Mutating an antibody against 7,8-dihydroneopterin aldolase

The target is 7,8-dihydroneopterin aldolase from Ferrovibrio: MTIHDRARAAWAEIPVPAITEASRPARRVFVRDLLLDALIGVYPEELTRAQKVLINMDLWVAETPGQPPRSYAEVVCYDNLVQRTKALLAEGHVGLVETLAERLAGLCLDDPRVLRTRVRVEKPDAIAEAAGVGVEIERRRG

The starting antibody Fv, with its heavy chain (HC) and light chain (LC) each numbered sequentially: VH: EVQLVQSGPELKKPGASVKVSCKASGYNITNHLMNWVRQAPGQGLEWMGWIFKALGEKTYADDFKGRFVFSLDTSVSTAYLQISSLKAEDTAVYYCERIGLITNWGQGTLVTVSS VL: DIQVTQSPSSLSASVGDRVTITCITSTDIKDVLNWYQQKPGKVPKLLISGASSLQPGVPSRFSGSGSGTDFTLTISSLQPEDVATYYCLQTREHPFTFGQGTKVEIK

Backbone model:
Amino acid sequence: MTIHDRARAAWAEIPVPAITEASRPARRVFVRDLLLDALIGVYPEELTRAQKVLINMDLWVAETPGQPPRSYAEVVCYDNLVQRTKALLAEGHVGLVETLAERLAGLCLDDPRVLRTRVRVEKPDAIAEAAGVGVEIERRRG
Amino acid sequence: EVQLVQSGPELKKPGASVKVSCKASGYNITNHLMNWVRQAPGQGLEWMGWIFKALGEKTYADDFKGRFVFSLDTSVSTAYLQISSLKAEDTAVYYCERIGLITNWGQGTLVTVSS
Amino acid sequence: DIQVTQSPSSLSASVGDRVTITCITSTDIKDVLNWYQQKPGKVPKLLISGASSLQPGVPSRFSGSGSGTDFTLTISSLQPEDVATYYCLQTREHPFTFGQGTKVEIK
């Protein structure tokens, strides 16, 4: 191997910059202002009655370059996400809004095409002076 | 579907003990609060307390602290109410009540305490 | 403990009548009050939670109102199947406390 061959090999080894998560083509799929009954919280009145929770879920979904989706199987299904959210709330009592937000983020990330999610969970009736109180989290794949 | 099936009626003498069972099906008893409610013959409903496995907690109304013990056996999906040192005034129907988005009741267990 | 006083203790009304049952609490419980129906020989059934929220499957002739210390259960047009004893329950604070009940009968 000549010195020229080693120099050419070194140049060929220069990596092309990888597309980062922030630069990937992505579609935002969302569920806005989903209002459901939940058993949530730890105060006595919360332990024995359902209350409204207001849920917002944003999903940044990787796109297939150059092609729109051709079938239902190629899109992230927000109806399935809503049904799974309802099923999760029906499983039982959730102690904290933070816990519900983490579990919902997990549901969002179950689809491997979802790169990032933002989940907000609010109790609109918990404090009379406030329109709502709650938590918002953001989670990424990886 | 959620069902709560309680054990059958009990006839006991004063000083004895009884263990009422409430077998749950159609849901995970760990994740839901279980109330116990008493109704003496011809009387109104009386809240006894609750047990909630997921929080690791029990709460008893004052009149039921001591002789009354709530427990769960998750391996057989069953809640229990044990009453020790039975007294005549313990004669009542005892209900289990599951707190969910839809609330469910057991059918009740009559415990009769007489000499 | 929060005292819950229910009135009347019994009432008798004709089919089609408007029936009103009240619960008064010794302290402000916001809207944290439930209503239960117990038909003769049957187990109790939750009708209304949070003072005014009807449970699924409960007929629309049932309604609840009130907050603070004064609460009302209304049956807008009494039906034969509504013969029962009705109870309110406060769950604002432990110990939870039932009203003493209101027996509703048909004339």

All structures and binding effects here come from computation, not from measurement.

Problem 1. HC Gly100, in CDR-H3, grazes target Leu39. LC Thr91, in CDR-L3, hydrogen-bonds to target Thr48 and, backbone to backbone, to target Glu45. What happens to the starting design with HC Gly100Gln and LC Thr91Ser?

Solution. The predicted loss is large, and the antibody cannot be placed with confidence. Glutamine may crowd the loop, or serine may support CDR-L3 less well than branched threonine. The starting design remains the incumbent, the best so far.

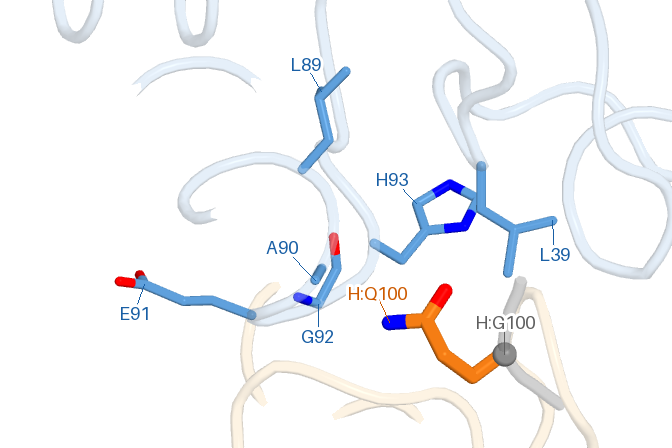
HC Gly100Gln near target Leu39 and Leu89 to His93, with the old side chain gray, the new one orange and target residues blue. Dashes in these pictures mark polar contacts in a single prediction; the text follows the consensus of the predictions, so the two can differ.

Problem 2. HC Asn31, in CDR-H1, shares a backbone hydrogen bond with His93 in a target loop. How does HC Asn31Leu fare alongside HC Gly100Met, at the glycine beside target Leu39?

Solution. The modelled interaction gets weaker, so neither mutation is kept. HC Leu31 retains the backbone bond, and HC Met100 packs against target Leu39, Ala90 and Gly92. However, HC Leu101 loses target Asp37 and Ala38, and HC Phe52 loses target Leu47. Methionine may gain its contacts by displacing its neighbour.

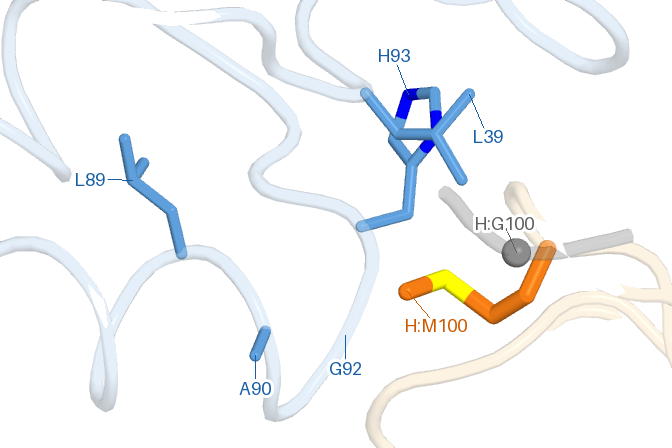
HC Gly100Met with target Leu39, Ala90 and Gly92.

Problem 3. HC Leu101, in CDR-H3, rests against target Asp37 and Ala38 on a strand and Ala90 on a helix. What follows from HC Leu101Tyr together with HC Asn31Lys, at the backbone link to target His93?

Solution. A predicted gain makes this design the incumbent. HC Tyr101 packs against target Asp37, Ala38, Leu39, Ala50 and Leu89, and hydrogen-bonds to the backbones of Leu39 and Leu89. A ring tipped with a hydroxyl seems well suited to a site offering both nonpolar surface and polar backbone. HC Lys31 keeps the backbone link and lies against target Glu91, though near the like charge of target Arg103. HC Phe52 loses target Leu47. Either mutation could contribute to the gain.

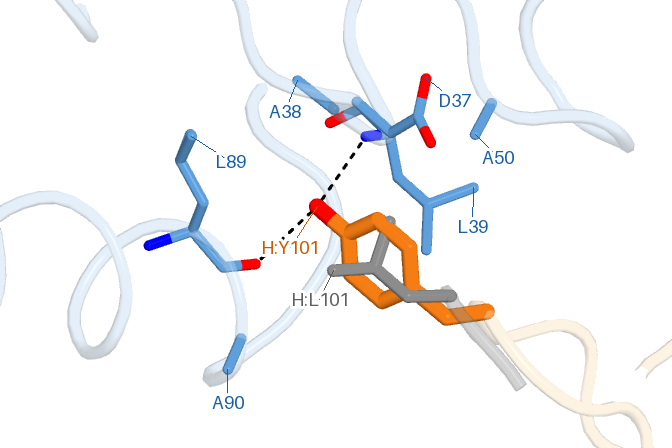
HC Leu101Tyr among target Asp37, Ala38, Leu39, Ala50, Leu89 and Ala90.

Problem 4. In CDR-L3, LC Thr91 bonds to target Glu45 and Thr48, while LC His94 leans on target Pro44. What do LC Thr91His and LC His94Gly do?

Solution. They bring a large predicted loss and are dropped. LC His91 still bonds to target Thr48 but gives up the backbone bond to Glu45, and LC Gly94 makes no lasting contact. HC Phe52 regains target Leu47, but that apparently cannot offset a looser hold on the helix carrying Pro44 and Glu45.

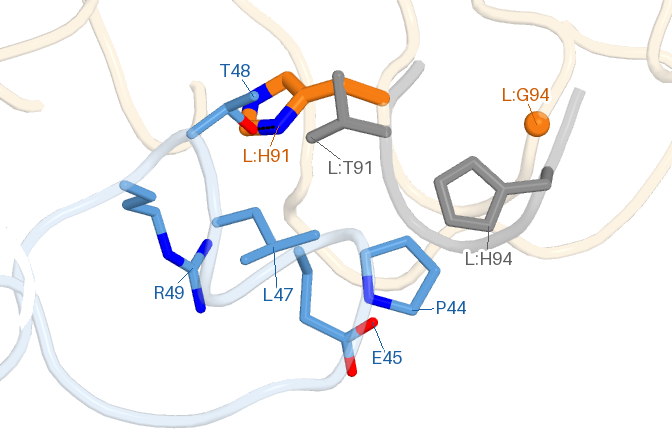
LC Thr91His and LC His94Gly facing target Pro44, Glu45 and Thr48.

Problem 5. HC Phe52, in CDR-H2, touches target His93, and LC Phe96, in CDR-L3, covers target Pro44 and Thr48. How does the incumbent respond to HC Phe52Leu and LC Phe96Tyr?

Solution. The modelled interaction gets stronger, and both mutations carry forward. HC Leu52 still meets target His93, so that contact needs no aromatic ring. LC Tyr96 preserves its packing and adds a hydrogen bond to the backbone of target Pro44. The added hydroxyl is a plausible cause, although this design does not isolate it.

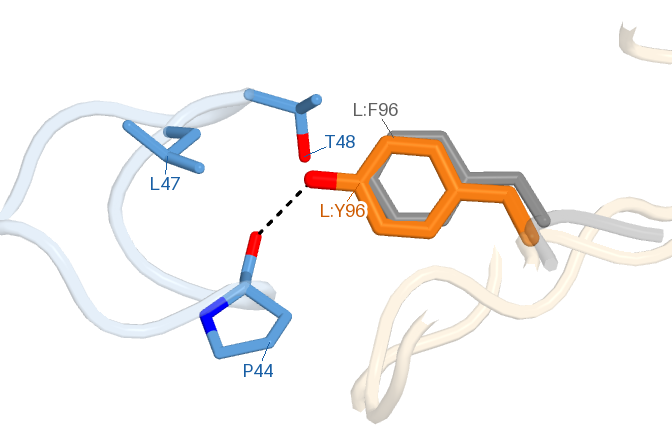
LC Phe96Tyr beside target Pro44, Leu47 and Thr48.

Problem 6. LC Val32, in CDR-L1, sits against target Glu45, and LC Gly50, in CDR-L2, brushes Arg49 in a target loop. What is the effect of LC Val32Thr with LC Gly50Ser?

Solution. The result is a predicted gain and a new incumbent. LC Thr32 stays against target Glu45, and LC Ser50 hydrogen-bonds to target Arg49, although LC Thr91 loses its bond to target Thr48. Small hydroxyl-bearing side chains probably suit this charged patch, adding polarity with little bulk.

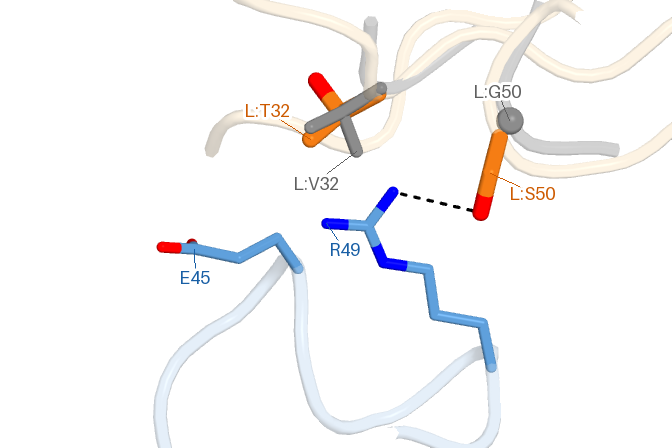
LC Val32Thr and LC Gly50Ser with target Glu45 and Arg49.

Problem 7. HC Tyr101 occupies the site around target Leu39 and Leu89, and LC Thr32 touches target Glu45. What comes of HC Tyr101Glu and LC Thr32Ile?

Solution. The modelled interaction gets much weaker, and the incumbent stands. HC Glu101 only skims target Leu39, having lost the ring's packing and hydrogen bonds. A carboxylate is probably a poor match for a largely nonpolar site bordered by target Asp37. LC Ile32 reaches target Arg49 as well as Glu45, while LC Ser50 loses its bond to that arginine.

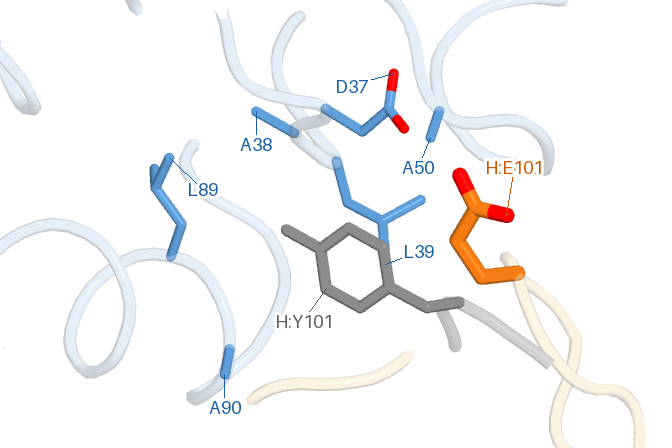
HC Tyr101Glu near target Asp37, Leu39 and Leu89.

Problem 8. HC Lys31 contacts target Glu91 and His93, close to Arg103. LC Asp31, in CDR-L1, forms a salt bridge with target Arg49. How do HC Lys31Leu and LC Asp31Ser compare?

Solution. A large predicted loss, with no reliable placement, rules out this design. Serine cannot make the salt bridge, which may be the greater cost, since leucine at HC 31 still allowed a bound model in design 2. The backgrounds differ, so this is only an inference.

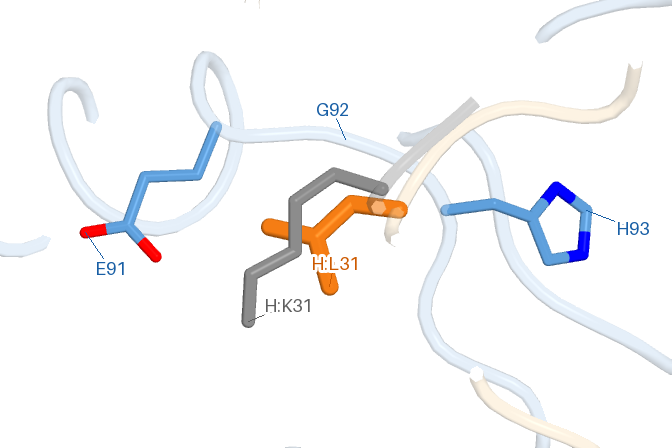
HC Lys31Leu laid onto the earlier design's pose, by target Glu91, Gly92 and His93.

Problem 9. HC Leu55, in CDR-H2, packs against Val42 in a target loop, and LC Ser50 bonds to target Arg49. What happens with HC Leu55Thr and LC Ser50Ile?

Solution. Predicted binding falls sharply and the antibody's position is uncertain, so the incumbent stays. Threonine may be too short to reach the valine, and isoleucine has no hydroxyl to offer the arginine. Without a dependable structure, both explanations are tentative.

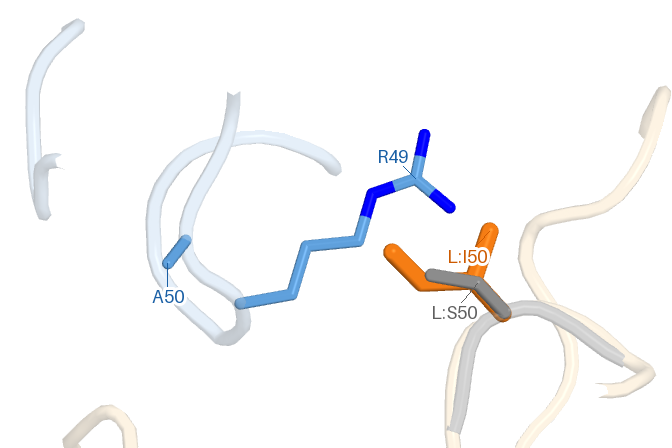
LC Ser50Ile laid onto the earlier design's pose, by target Arg49 and Ala50.

Problem 10. HC Lys31 lies along target Glu91 and bonds to His93, while HC Ala54, in CDR-H2, only just reaches that histidine. What do HC Lys31Phe and HC Ala54Pro bring?

Solution. Both are discarded after a large predicted loss that leaves no trustworthy arrangement of the complex. A rigid ring may fit poorly among the target's charged residues, or proline may distort CDR-H2, but no contacts settle the question.

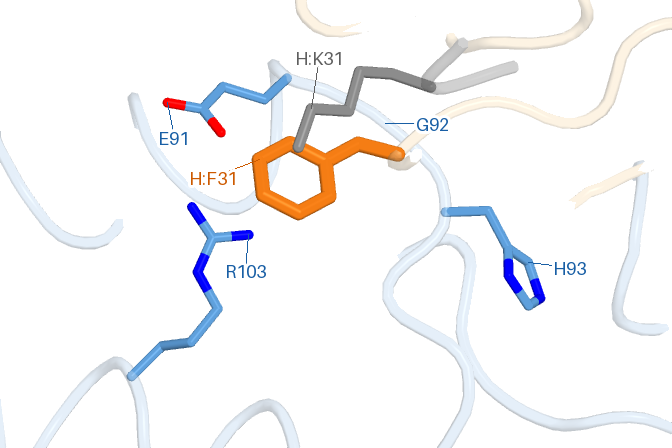
HC Lys31Phe with target Glu91, His93 and Arg103.

Problem 11. In CDR-H2, HC Leu52 meets target His93 and HC Leu55 meets target Val42. What is the outcome of HC Leu52His and HC Leu55Met?

Solution. The modelled interaction gets weaker, and the leucines stay. HC His52 hardly reaches target His93, and HC Met55 trades target Val42 for Gly95. Leucine's compact, nonpolar shape may fit these surfaces better than a polar ring or a flexible chain.

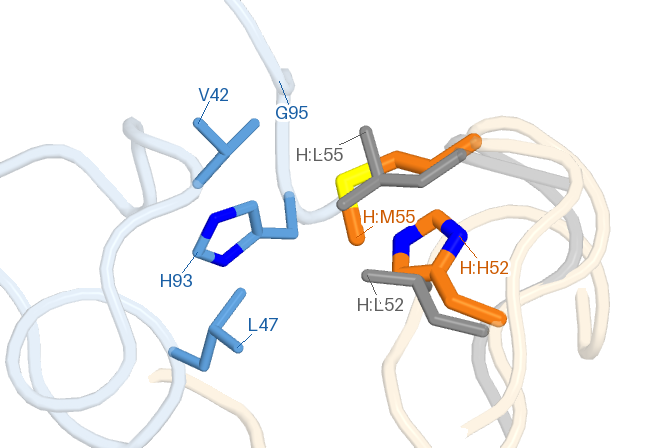
HC Leu55Met and HC Leu52His near target Val42, His93 and Gly95.

Problem 12. Suppose HC Leu55, against target Val42, and LC Ser50, bonded to target Arg49, undergo HC Leu55Tyr and LC Ser50Glu. How does the design fare?

Solution. It suffers a large predicted loss and is set aside. LC Glu50 packs against target Arg49 and forms a salt bridge with it, but HC Tyr55 finds no stable partner. The lost valine contact may matter, and an exposed salt bridge may barely repay the cost of shedding water.

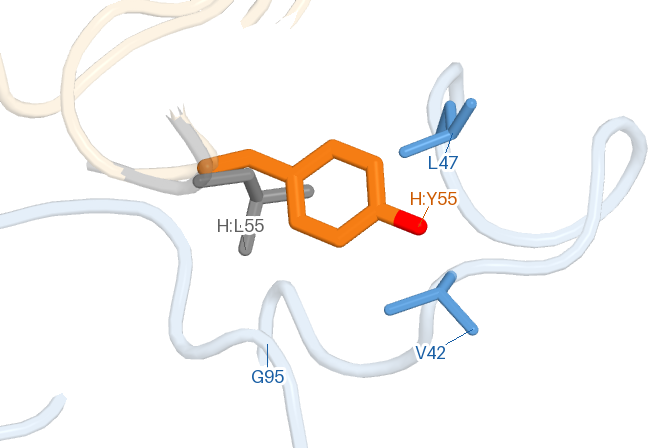
HC Leu55Tyr beside target Val42, Leu47 and Gly95.

Problem 13. HC Tyr101 bonds to the backbones of target Leu39 and Leu89, and LC Glu93, in CDR-L3, grazes target Pro44. What results from the reversion HC Tyr101Leu plus LC Glu93Gly?

Solution. Here the modelled interaction weakens, leaving the incumbent in place. HC Leu101 packs against target Asp37, Ala38, Leu39 and Ala90 without the hydrogen bonds, and LC Gly93 remains marginal. Elsewhere, HC Lys31 leaves target Arg103 and forms a salt bridge with Glu91, and HC Leu33 gains target Thr48. A loss despite these additions suggests that tyrosine matters, though glycine could also loosen CDR-L3.

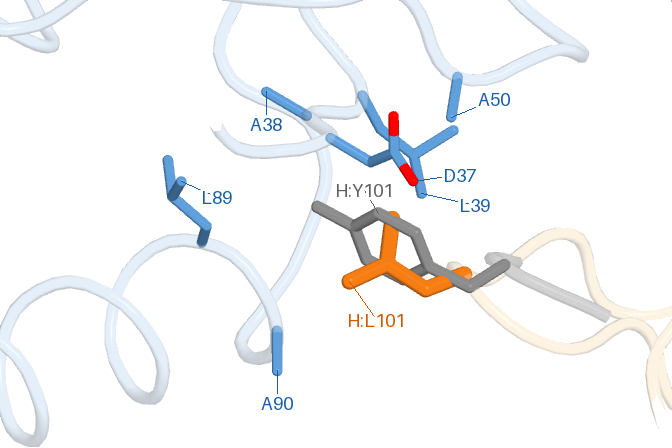
HC Tyr101Leu among target Asp37, Ala38, Leu39 and Ala90.

Problem 14. HC Tyr101 packs and bonds at target Leu39 and Leu89, and LC Tyr96 does likewise at target Pro44. What follows from HC Tyr101Val and LC Tyr96Ala?

Solution. The predicted loss is large, so both tyrosines remain. HC Val101 only brushes its site, LC Ala96 has no persistent contact, and LC Thr91 loses its backbone bond to target Glu45. LC His94 picks up target Leu47 and a bond to the Pro44 backbone, and HC Lys31 pairs with target Glu91. These seem unable to replace the two rings.

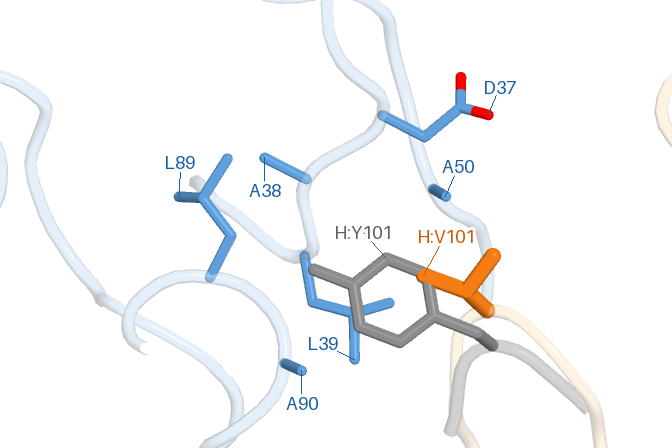
HC Tyr101Val near target Asp37, Leu39 and Ala50.

Problem 15. HC Gly100 sits at the edge of target Leu39, and LC Ser50 bonds to target Arg49. What do HC Gly100Ser and LC Ser50Asp do?

Solution. This pair gives a predicted loss and is not kept. HC Ser100 adds no real contact, LC Asp50 forms a salt bridge with target Arg49, and HC Lys31 slips off target Glu91. As in design 12, an acid at LC 50 fails to deliver a gain, perhaps because LC Asp31 already pairs with that arginine.

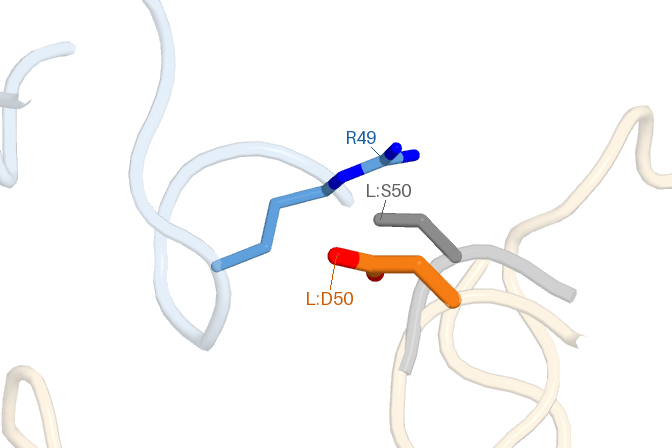
LC Ser50Asp with target Arg49.

Problem 16. HC Lys31 touches target Glu91 and His93 near the positive Arg103, and LC His94 rests on target Pro44. What happens with HC Lys31Asp and LC His94Tyr?

Solution. The modelled interaction gets far weaker, and the incumbent holds. The antibody shifts: HC Asp31 now bonds to the backbone of target Gly95 and touches Thr99, while LC Tyr94 bonds to the backbone of target Val42 and packs against Tyr43, Pro44 and Leu47. HC Leu52 leaves target His93, and HC Tyr101 loses target Asp37. Repulsion from target Glu91, or the larger ring, may push the antibody into a poorer fit.

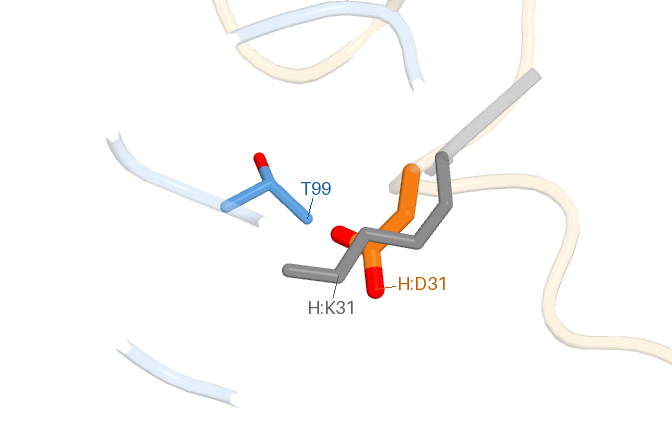
HC Lys31Asp by target Thr99, with the old binder laid onto the new pose.

Problem 17. HC Gly100 skims target Leu39, and LC Thr32 packs against target Glu45. How does HC Gly100Ser fare with LC Thr32Met?

Solution. Predicted binding declines, and neither mutation is adopted. HC Ser100 again adds little. LC Met32 extends to target Arg49, but LC Thr91 loses its backbone bond to target Glu45. As with isoleucine, extra bulk at LC 32 may disturb nearby bonds, though HC Ser100 could share the cost.

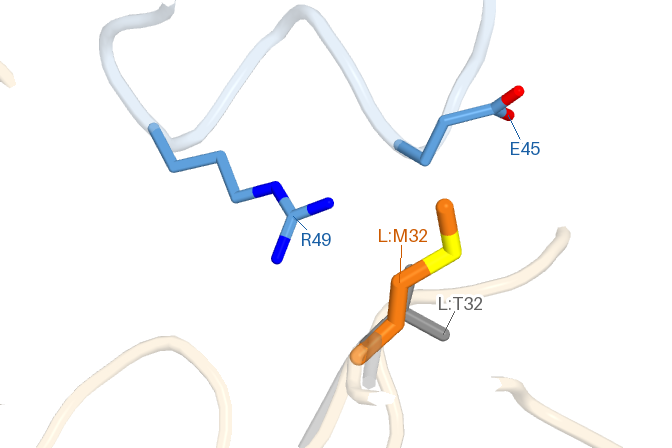
LC Thr32Met with target Glu45 and Arg49.

The best overall is design 6, carrying HC Asn31Lys, Phe52Leu and Leu101Tyr and LC Val32Thr, Gly50Ser and Phe96Tyr. Its interface is confidently modelled, with a large predicted gain over the start: VH: EVQLVQSGPELKKPGASVKVSCKASGYNITKHLMNWVRQAPGQGLEWMGWILKALGEKTYADDFKGRFVFSLDTSVSTAYLQISSLKAEDTAVYYCERIGYITNWGQGTLVTVSS VL: DIQVTQSPSSLSASVGDRVTITCITSTDIKDTLNWYQQKPGKVPKLLISSASSLQPGVPSRFSGSGSGTDFTLTISSLQPEDVATYYCLQTREHPYTFGQGTKVEIK

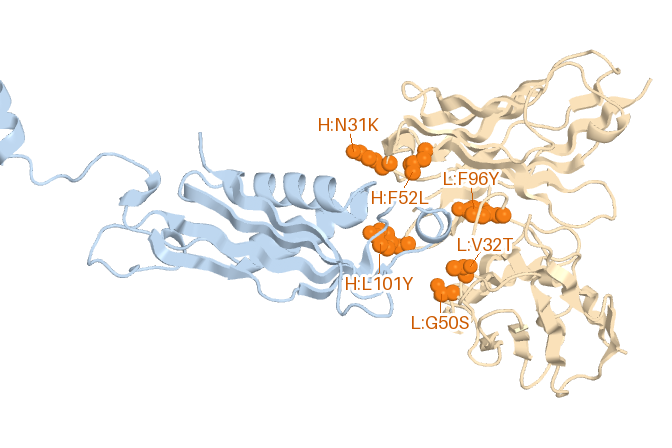
The final complex, with the target pale blue, the binder pale orange and side chains that differ from the start as orange spheres.

The predictions favor tyrosines that both pack and hydrogen-bond to target backbone: HC 101 at Leu39 and Leu89, and LC 96 at Pro44. Around target Glu45 and Arg49, they favor small polar residues at LC 32 and 50, salt bridges from LC Asp31 and Arg92, and the backbone bond from LC Thr91, with LC His94 resting on nearby Pro44.

Target Glu91 to His93 is best met by HC Lys31, His32 and Leu52, and target Val42 by HC Leu55. HC Leu33 and Trp50 cover target Leu47, and HC Ile99 covers Thr48, though none of these was varied.

The models argue against smaller replacements for either tyrosine, any side chain tried at HC Gly100, bulk at LC 32, and new acids at HC 31, HC 101 or LC 50. Because mutations came in pairs, each single-position preference is an inference. Overall, the predictions favor new hydrogen bonds that leave the surrounding packing largely intact.